The target was the NADPH-dependent FMN reductase from Thermococcus.

Target sequence: MKVKIILGTGREGRESERVARYLLRKAKERFDAELIDVRDYKLCHTHRWKVPPEVEDYRRKIIEADALIIVAPEYNGGFPGELKVLLDTLFEEYEGLPVGIVTVSSVTGGARLLQELKLLATNYRMLPVSWVLFYNVGELFEGDELKGEKYRERVERFFERLEKYAKALKPIKDEVRRELR

Starting minibinder: DENEAKAIKMLWKVNDKYNDHEFDDGVTSAELIRDTIEAIDYALKHGFLQYADQLYYILIDVIEIALENN

Here is the predicted structure of the unmutated complex.
């Protein structure tokens, strides 16, 4: 199962990177997992007619995916602009992909962001099937590890749910995406 | 601020139950709905609109799931 983890912020000092790196390491224990970092694509506006060469790399990664994970911080109740710019470089390539949504916040928990991302994902014809809300993120890590069992168990359930739906939906996903190249 | 600290504590309690899917049956969904409404009421009473807003999105999602589960 090929899983692509989108780190949806390019902001300096991004706390979401620790969460995304943890998820990547744990995902690699179970899946063929790869990180897609929005910072690597240096996009500053929506591209419509002709996209930069690095978007072709992003497109290939999305086409080969069996599932997506979006990791994003909550900025003013919503998702970062750079995430939206990257996501908007594609459309048909997302169809039928199950997606897990991971929100990162210092205080709020990111429930508003979760609903915003569910609505957005549905417009791309992705399937939001799993989520985890990381709140108080500055207190959750010791080095590269999560403290305590609470979030470790949440992450395991998140992957179990994502895998279950990705396996069940794979025949439909492969059918609706057959014409992609 | 003591009021803000309490509002945050109530928010995190709700967030933990939501994260742990403690709403899959009628008893736990009712408990989470009640806890969420209490947290919203406290946040609104003390002017913490951003916390009430977050809680409202949890409340809506839990109610929708509860209505789908007979």
């Amino acid at each position: 199962m090929k899983v692509k983890i989108i780190l949806g912020t390019g902001r300096e000092g991004r706390e979401s990177e620790r969460v995304a790196r943890y998820l990547l390491r744990k995902a690699k224990e179970r899946f063929d997992a790869e990180l897609i970092d929005v910072r690597d694509y240096k996009l500053c506006h929506t591209h419509r007619w002709k996209v930069p060469p690095e978007v072709e790399d992003y497109r290939r990664k999305i086409i080969e995916a069996d599932a997506l994970i979006i990791v994003a911080p909550e900025y003013n109740g919503g998702f970062p602009g750079e995430l939206k710019v990257l996501l908007d470089t594609l459309f048909e390539e997302y169809e039928g992909l199950p997606v897990g949504i991971v929100t990162v916040s210092s205080v709020t928990g990111g429930a508003r962001l979760l609903q915003e991302l569910k609505l957005l994902a549905t417009n791309y014809r992705m399937l939001p099937v799993s989520w985890v809300l990381f709140y108080n993120v500055g207190e959750l890590f010791e080095g590269d590890e999560l403290k305590g069992e609470k979030y470790r168990e949440r992450v395991e359930r998140f992957f179990e749910r994502l895998e279950k739906y990705a396996k069940a939906l794979k025949p439909i996903k492969d059918e609706v995406r057959r014409e992609l190249r | 601020d003591e009021n803000e600290a309490k509002a945050i504590k109530m928010l995190w309690k709700v967030n933990d139950k939501y994260n742990d899917h403690e709403f899959d049956d009628g008893v736990t969904s009712a408990e989470l709905i009640r806890d969420t409404i209490e947290a919203i009421d406290y946040a609104l009473k003390h002017g913490f609109l951003q916390y009430a807003d977050q809680l409202y999105y949890i409340l809506i999602d839990v109610i929708e799931i509860a209505l789908e589960n007979n």

Every structure and outcome here reflects how a predictive model saw the interface, and none was measured in a lab.

## Round 1: Y57Q

Y57Q, in the binder's third helix, ranked far worse than the starting design. The tyrosine had rested against target A111, R112 and Q115, and with glutamine the binder could not be placed with confidence. A broad ring probably covered this helical patch in a way that a slim, flexible amide could not.

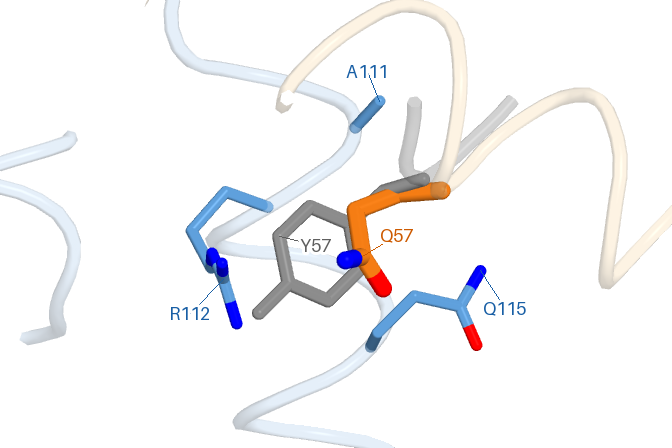
Y57Q beside target A111, R112 and Q115, with the old side chain gray, the new one orange and target residues blue. Dashes in these pictures mark polar contacts in a single prediction; only those that persist from model to model count as bonds in the text.

## Round 2: D61Q

One turn along the same helix, D61Q was predicted to impair binding. The aspartate had formed a salt bridge with target K118. Glutamine hydrogen-bonded to that lysine and to the A111 backbone, and touched Q115, while binder I8 and L11 lost their packing on target V107 and T108. Neutral hydrogen bonds apparently did not make up for the charge pair and the shifts elsewhere.

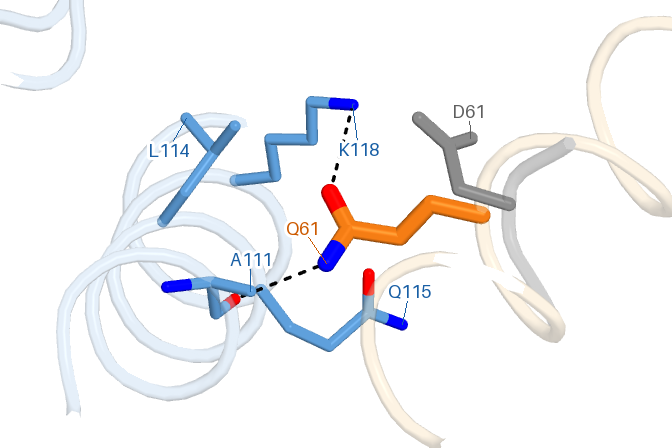
D61Q with target A111, L114, Q115 and K118.

## Round 3: N15I and D25L

N15I and D25L together ranked better and became the running best. In the first helix, N15 had touched only target Y135, whereas isoleucine reached L133 too, a natural pairing of hydrophobic side chains. Loop position 25 had no lasting target contact before or after. The contacts pointed toward I15, but neither change was tested alone.

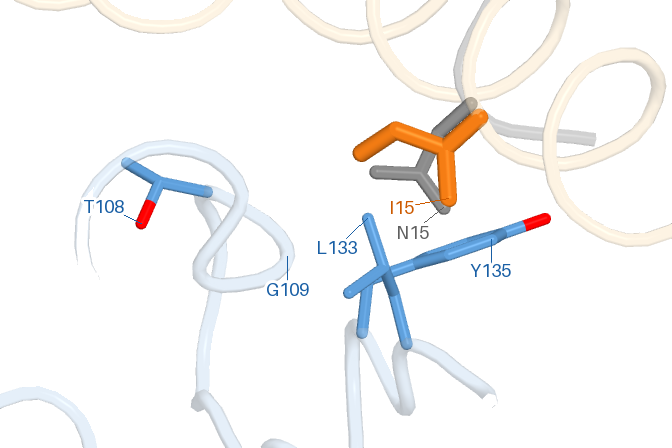
N15I with target T108, G109, L133 and Y135.

## Round 4: Y18M

With Y18M in the first helix, the design ranked worse than the running best. The tyrosine had lain against target L114, W131 and L133 and hydrogen-bonded to Q115. Methionine kept only L133, suggesting that hydrophobicity alone could not replace a wide ring with a polar tip.

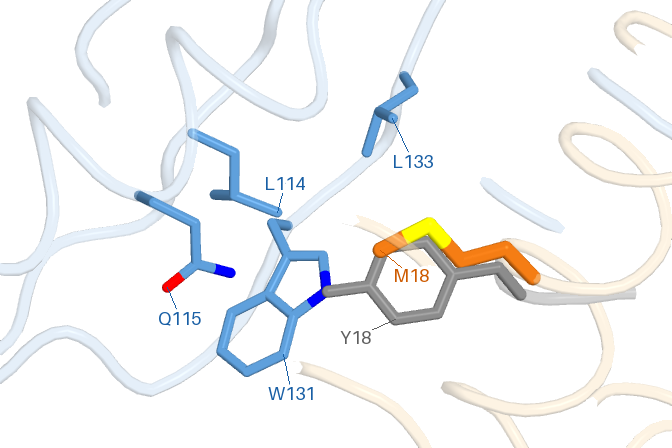
Y18M with target L114, Q115, W131 and L133.

## Round 5: D20L

D20L was predicted to impair binding greatly. Late in the first helix, the aspartate had paired with target R154, while leucine found no stable partner. Binder D16 also lost its backbone hydrogen bond to R154. The likely cost was trading a complementary charge for a greasy group beside a basic surface.

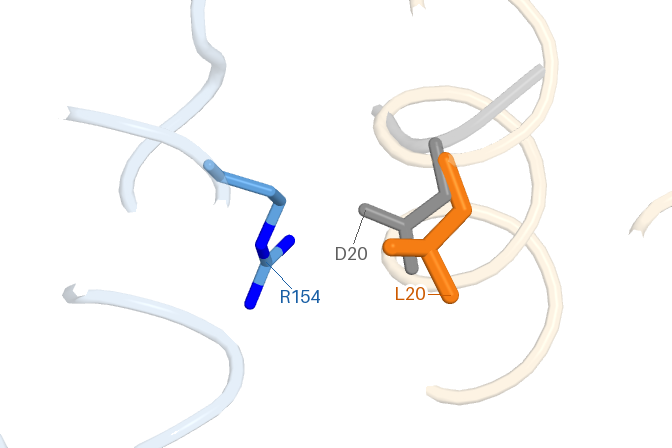
D20L with target R154.

## Round 6: L11P, D16E and Q54L

The combination of L11P, D16E and Q54L ranked far worse, and no reliable pose emerged. Binder L11 had packed on target T108, and D16 had engaged Y135, K150 and R154. Q54, in the third helix, had hydrogen-bonded to target E74 and the backbone of A111 and R112. Proline tends to disrupt a helix and a leucine side chain cannot hydrogen-bond, so several causes were plausible.

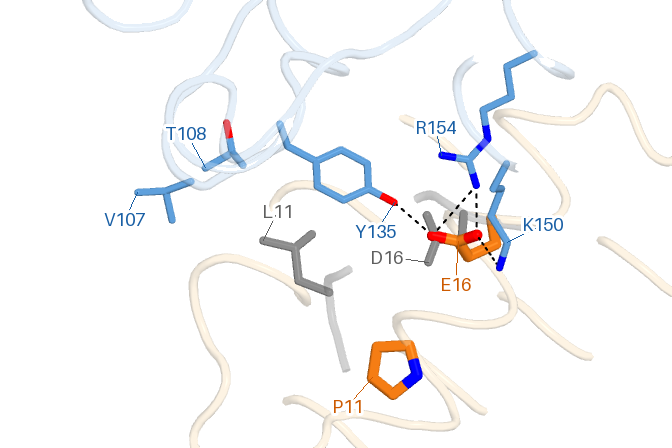
D16E and L11P with target V107, T108, Y135, K150 and R154.

## Round 7: Y18N, D20E and F23H

Y18N, D20E and F23H, all in the first helix, were predicted to impair binding severely. The model no longer settled on a convincing complex. The changes removed the Y18 ring from target L114, W131 and L133, lengthened the acid paired with R154, and replaced the phenylalanine lying against R157 and R161. Round 4 made the loss of Y18 a suspect, without proving it.

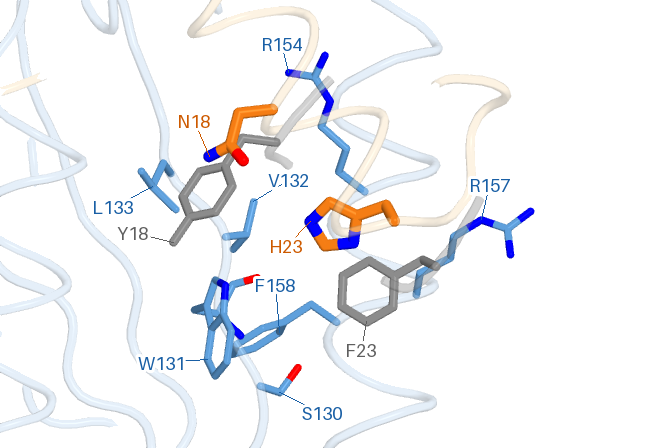
F23H and Y18N with target S130, W131, V132, L133, R154, R157 and F158.

## Round 8: D16E

On its own, D16E ranked worse. Glutamate preserved the hydrogen bond to target Y135 and the salt bridge to R154, but lost the salt bridge to K150 and the packing on both basic residues. The charge was unchanged, so the shorter aspartate seemed to fit this spot better.

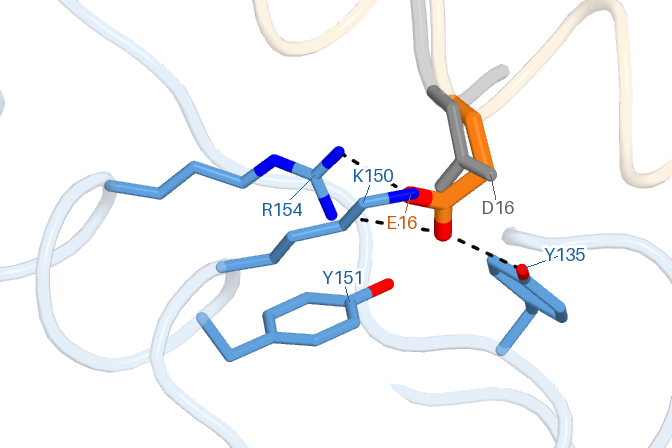
D16E with target Y135, K150, Y151 and R154.

## Round 9: E22R

E22R, near the end of the first helix, ranked about the same as the running best and was not kept. Glutamate had formed a salt bridge with target R161. Arginine put a like charge near R161 but packed on W131. Either the new packing offset the repulsion, or the salt bridge had contributed little.

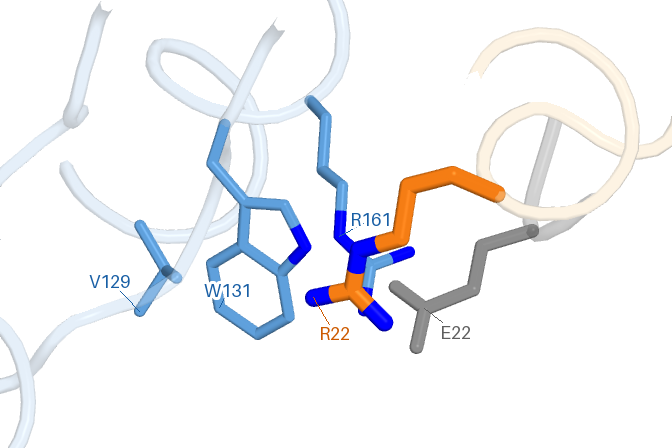
E22R with target V129, W131 and R161.

## Round 10: I8L, F23H and D53N

Together, I8L, F23H and D53N left predicted binding about unchanged and were set aside. Leucine touched target V107 as isoleucine had. H23 hydrogen-bonded to the target's W131 backbone and packed on V132, R154, R157 and F158. In the third helix, N53 only grazed target R112, the aspartate's former salt-bridge partner, and binder Q54 and Y57 each lost some contact. Gains and losses may have cancelled.

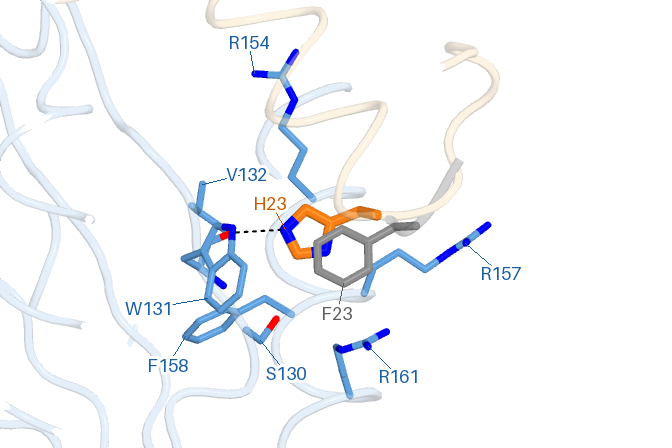
F23H with target S130, W131, V132, R154, R157, F158 and R161.

## Round 11: F23H

F23H alone was predicted to improve binding and became the running best. Phenylalanine had lain against target R157 and R161. Histidine packed on V132, R157 and F158 and hydrogen-bonded to the W131 backbone, which a phenyl ring cannot do. A smaller, polar ring evidently suited the edge of this strand. The gain came despite binder E22 and D53 losing their salt bridges, suggesting that neither pairing was essential.

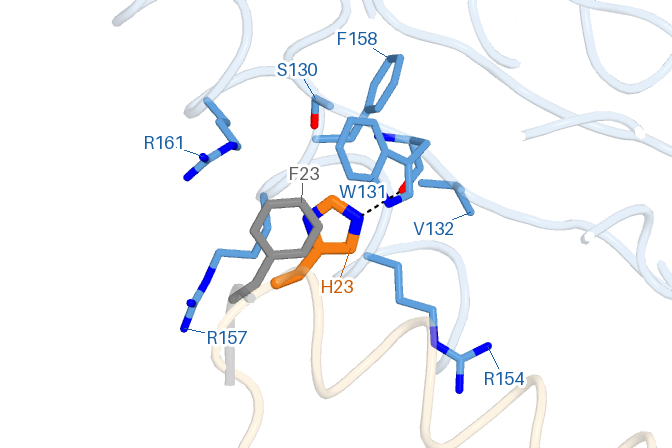
F23H with target S130, W131, V132, R154, R157, F158 and R161.

## Round 12: H23W

H23W ranked worse than the new running best. Tryptophan lay against target W131 and R161, giving up histidine's hydrogen bonds and its packing on V132, R157 and F158. Binder Y18 and E22 also lost hydrogen bonds to W131. With these neighbours, the larger ring seemed unable to use the histidine's site.

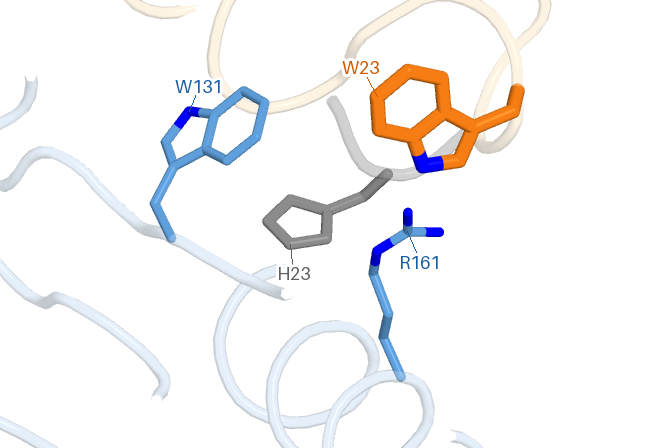
H23W with target W131 and R161, the old binder laid onto the new pose.

## Round 13: E22Q

Predicted binding hardly moved with E22Q, so the running best stood. Glutamate's hydrogen bond to target W131 gave way to glutamine packing on the same residue. As in round 9, position 22 did not appear to need a negative charge.

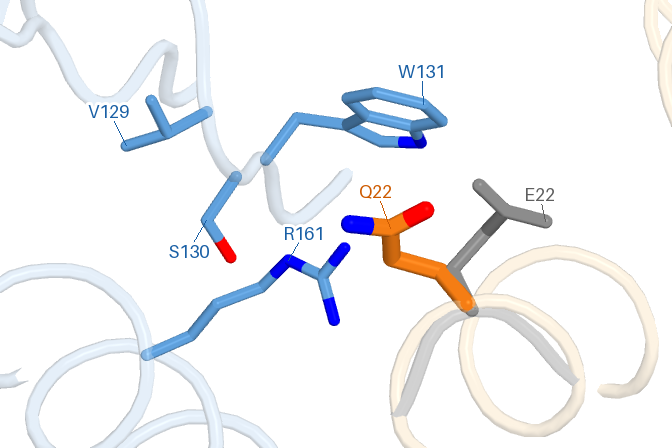
E22Q with target V129, S130, W131 and R161.

## Round 14: N19F, E22S and H23W

N19F, E22S and H23W ranked better as a set, and all were carried forward. Binder N19 had hydrogen-bonded to the target's L133 backbone and touched L133 and R154; phenylalanine instead packed on W131, R154 and R157. S22 touched W131, and its backbone hydrogen-bonded to R161. W23 lay against W131, R157 and R161 and hydrogen-bonded to the R157 backbone.

Aromatic rings pack well against tryptophan and the flat ends of arginines, which may explain the gain. Since H23W alone had ranked worse, its value probably depended on its neighbours, perhaps on room left by serine. No single change could be credited.

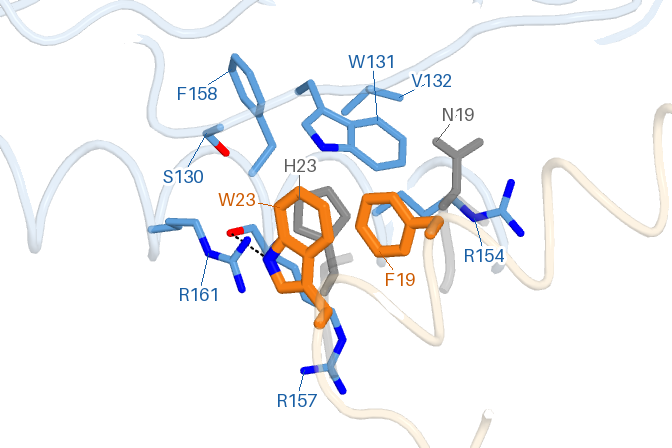
H23W and N19F with target S130, W131, V132, R154, R157, F158 and R161.

## Round 15: L25E and D53Q

The pair L25E and D53Q was predicted to impair binding. L25 by now packed on target R157, and glutamate kept that contact while adding a salt bridge. Q53 hydrogen-bonded to target R112, which the aspartate had scarcely reached. Binder Y51 lost its packing on target V107, but otherwise the contacts did not explain the decline.

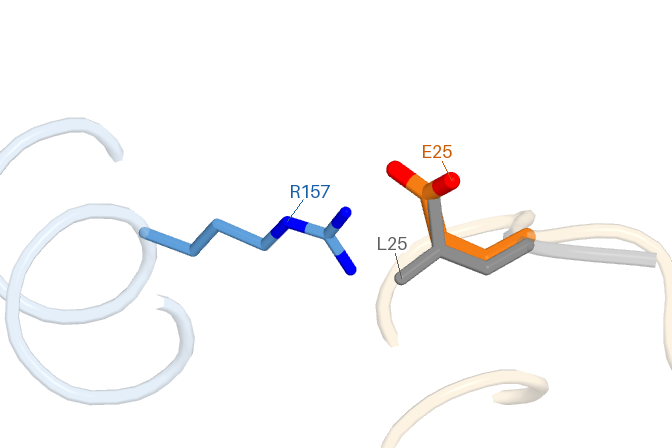
L25E with target R157.

## Round 16: S22Q and W23D

With S22Q and W23D, the design ranked far worse. Q22 touched target R161 but left W131 and lost the backbone hydrogen bond. D23 formed a salt bridge with R157 but gave up tryptophan's packing on W131 and R161. Glutamine at 22 had been tolerated earlier, though with different neighbours, so losing the large ring was the likelier cause.

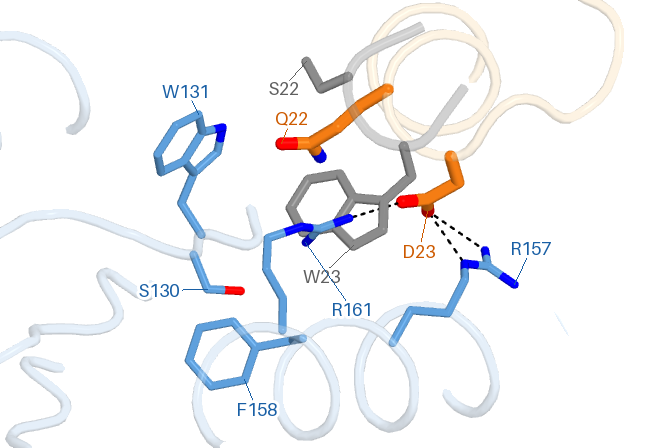
W23D and S22Q with target S130, W131, R157, F158 and R161.

## Round 17: Y18A

Y18A was predicted to impair binding. Tyrosine had hydrogen-bonded to target Q115 and packed on W131 and L133, whereas alanine only brushed W131. Like methionine, it apparently could not span the gap between the target's helix and strand.

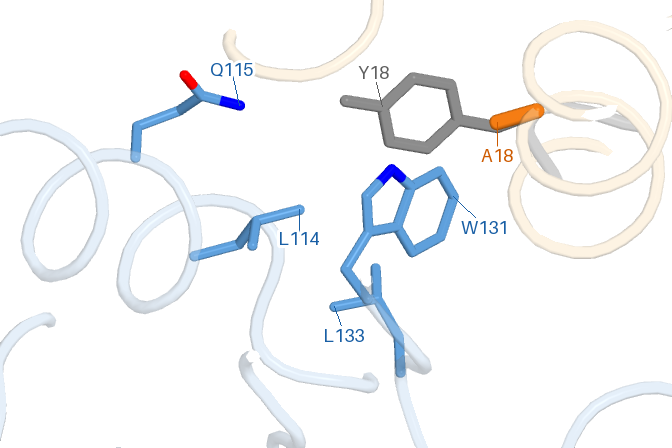
Y18A with target L114, Q115, W131 and L133.

## Round 18: Y18I, F19Y and L25W

Y18I, F19Y and L25W ranked far worse. I18 lost the tyrosine's partners and made only slight contact with target A111. Y19 kept R154 but left W131 and R157, and W25 lost leucine's contact with R157. Each position gave up packing, so the blame could not be assigned to one.

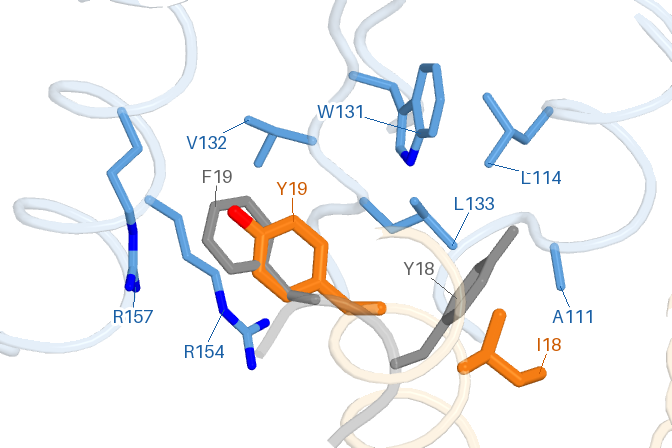
F19Y and Y18I with target A111, L114, W131, V132, L133, R154 and R157.

## The overall best

The round 14 design was the best overall. It carried N15I, N19F, E22S, F23W (by way of histidine) and D25L, ranked far better than the start, and had a confidently predicted interface.

Final sequence: DENEAKAIKMLWKVIDKYFDHSWDLGVTSAELIRDTIEAIDYALKHGFLQYADQLYYILIDVIEIALENN

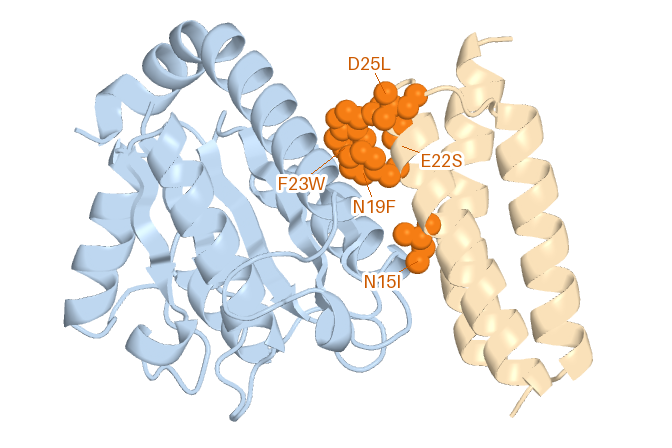
The final complex, with the target pale blue, the binder pale orange and side chains that differ from the start as orange spheres.

## What this target wants

The predictions favored aromatic and hydrophobic side chains along the binder's first helix: I15 against target L133 and Y135, Y18 between Q115 and the W131 strand, and F19 and W23 against W131 and the nearby arginines. I15, F19 and W23 succeeded only within combinations. Position 23 preferred histidine beside N19 and E22, while tryptophan worked alongside F19 and S22. Position 22 tolerated varied polar residues.

Aspartate was favored at binder 16, facing target K150 and R154, at 20, where it had paired with R154 in earlier models, and at 61, facing K118. The third helix also relied on the Y57 ring against target R112 and Q115. Binder W12 and Q54 hydrogen-bonded to the target backbone from V107 to R112, though neither was changed alone.

The predictions argued against removing the rings at 18 or 57, lengthening D16, or neutralizing D20 or D61. Nor did they reward every added charge pair: both designs that gained a salt bridge to target R157 ranked worse.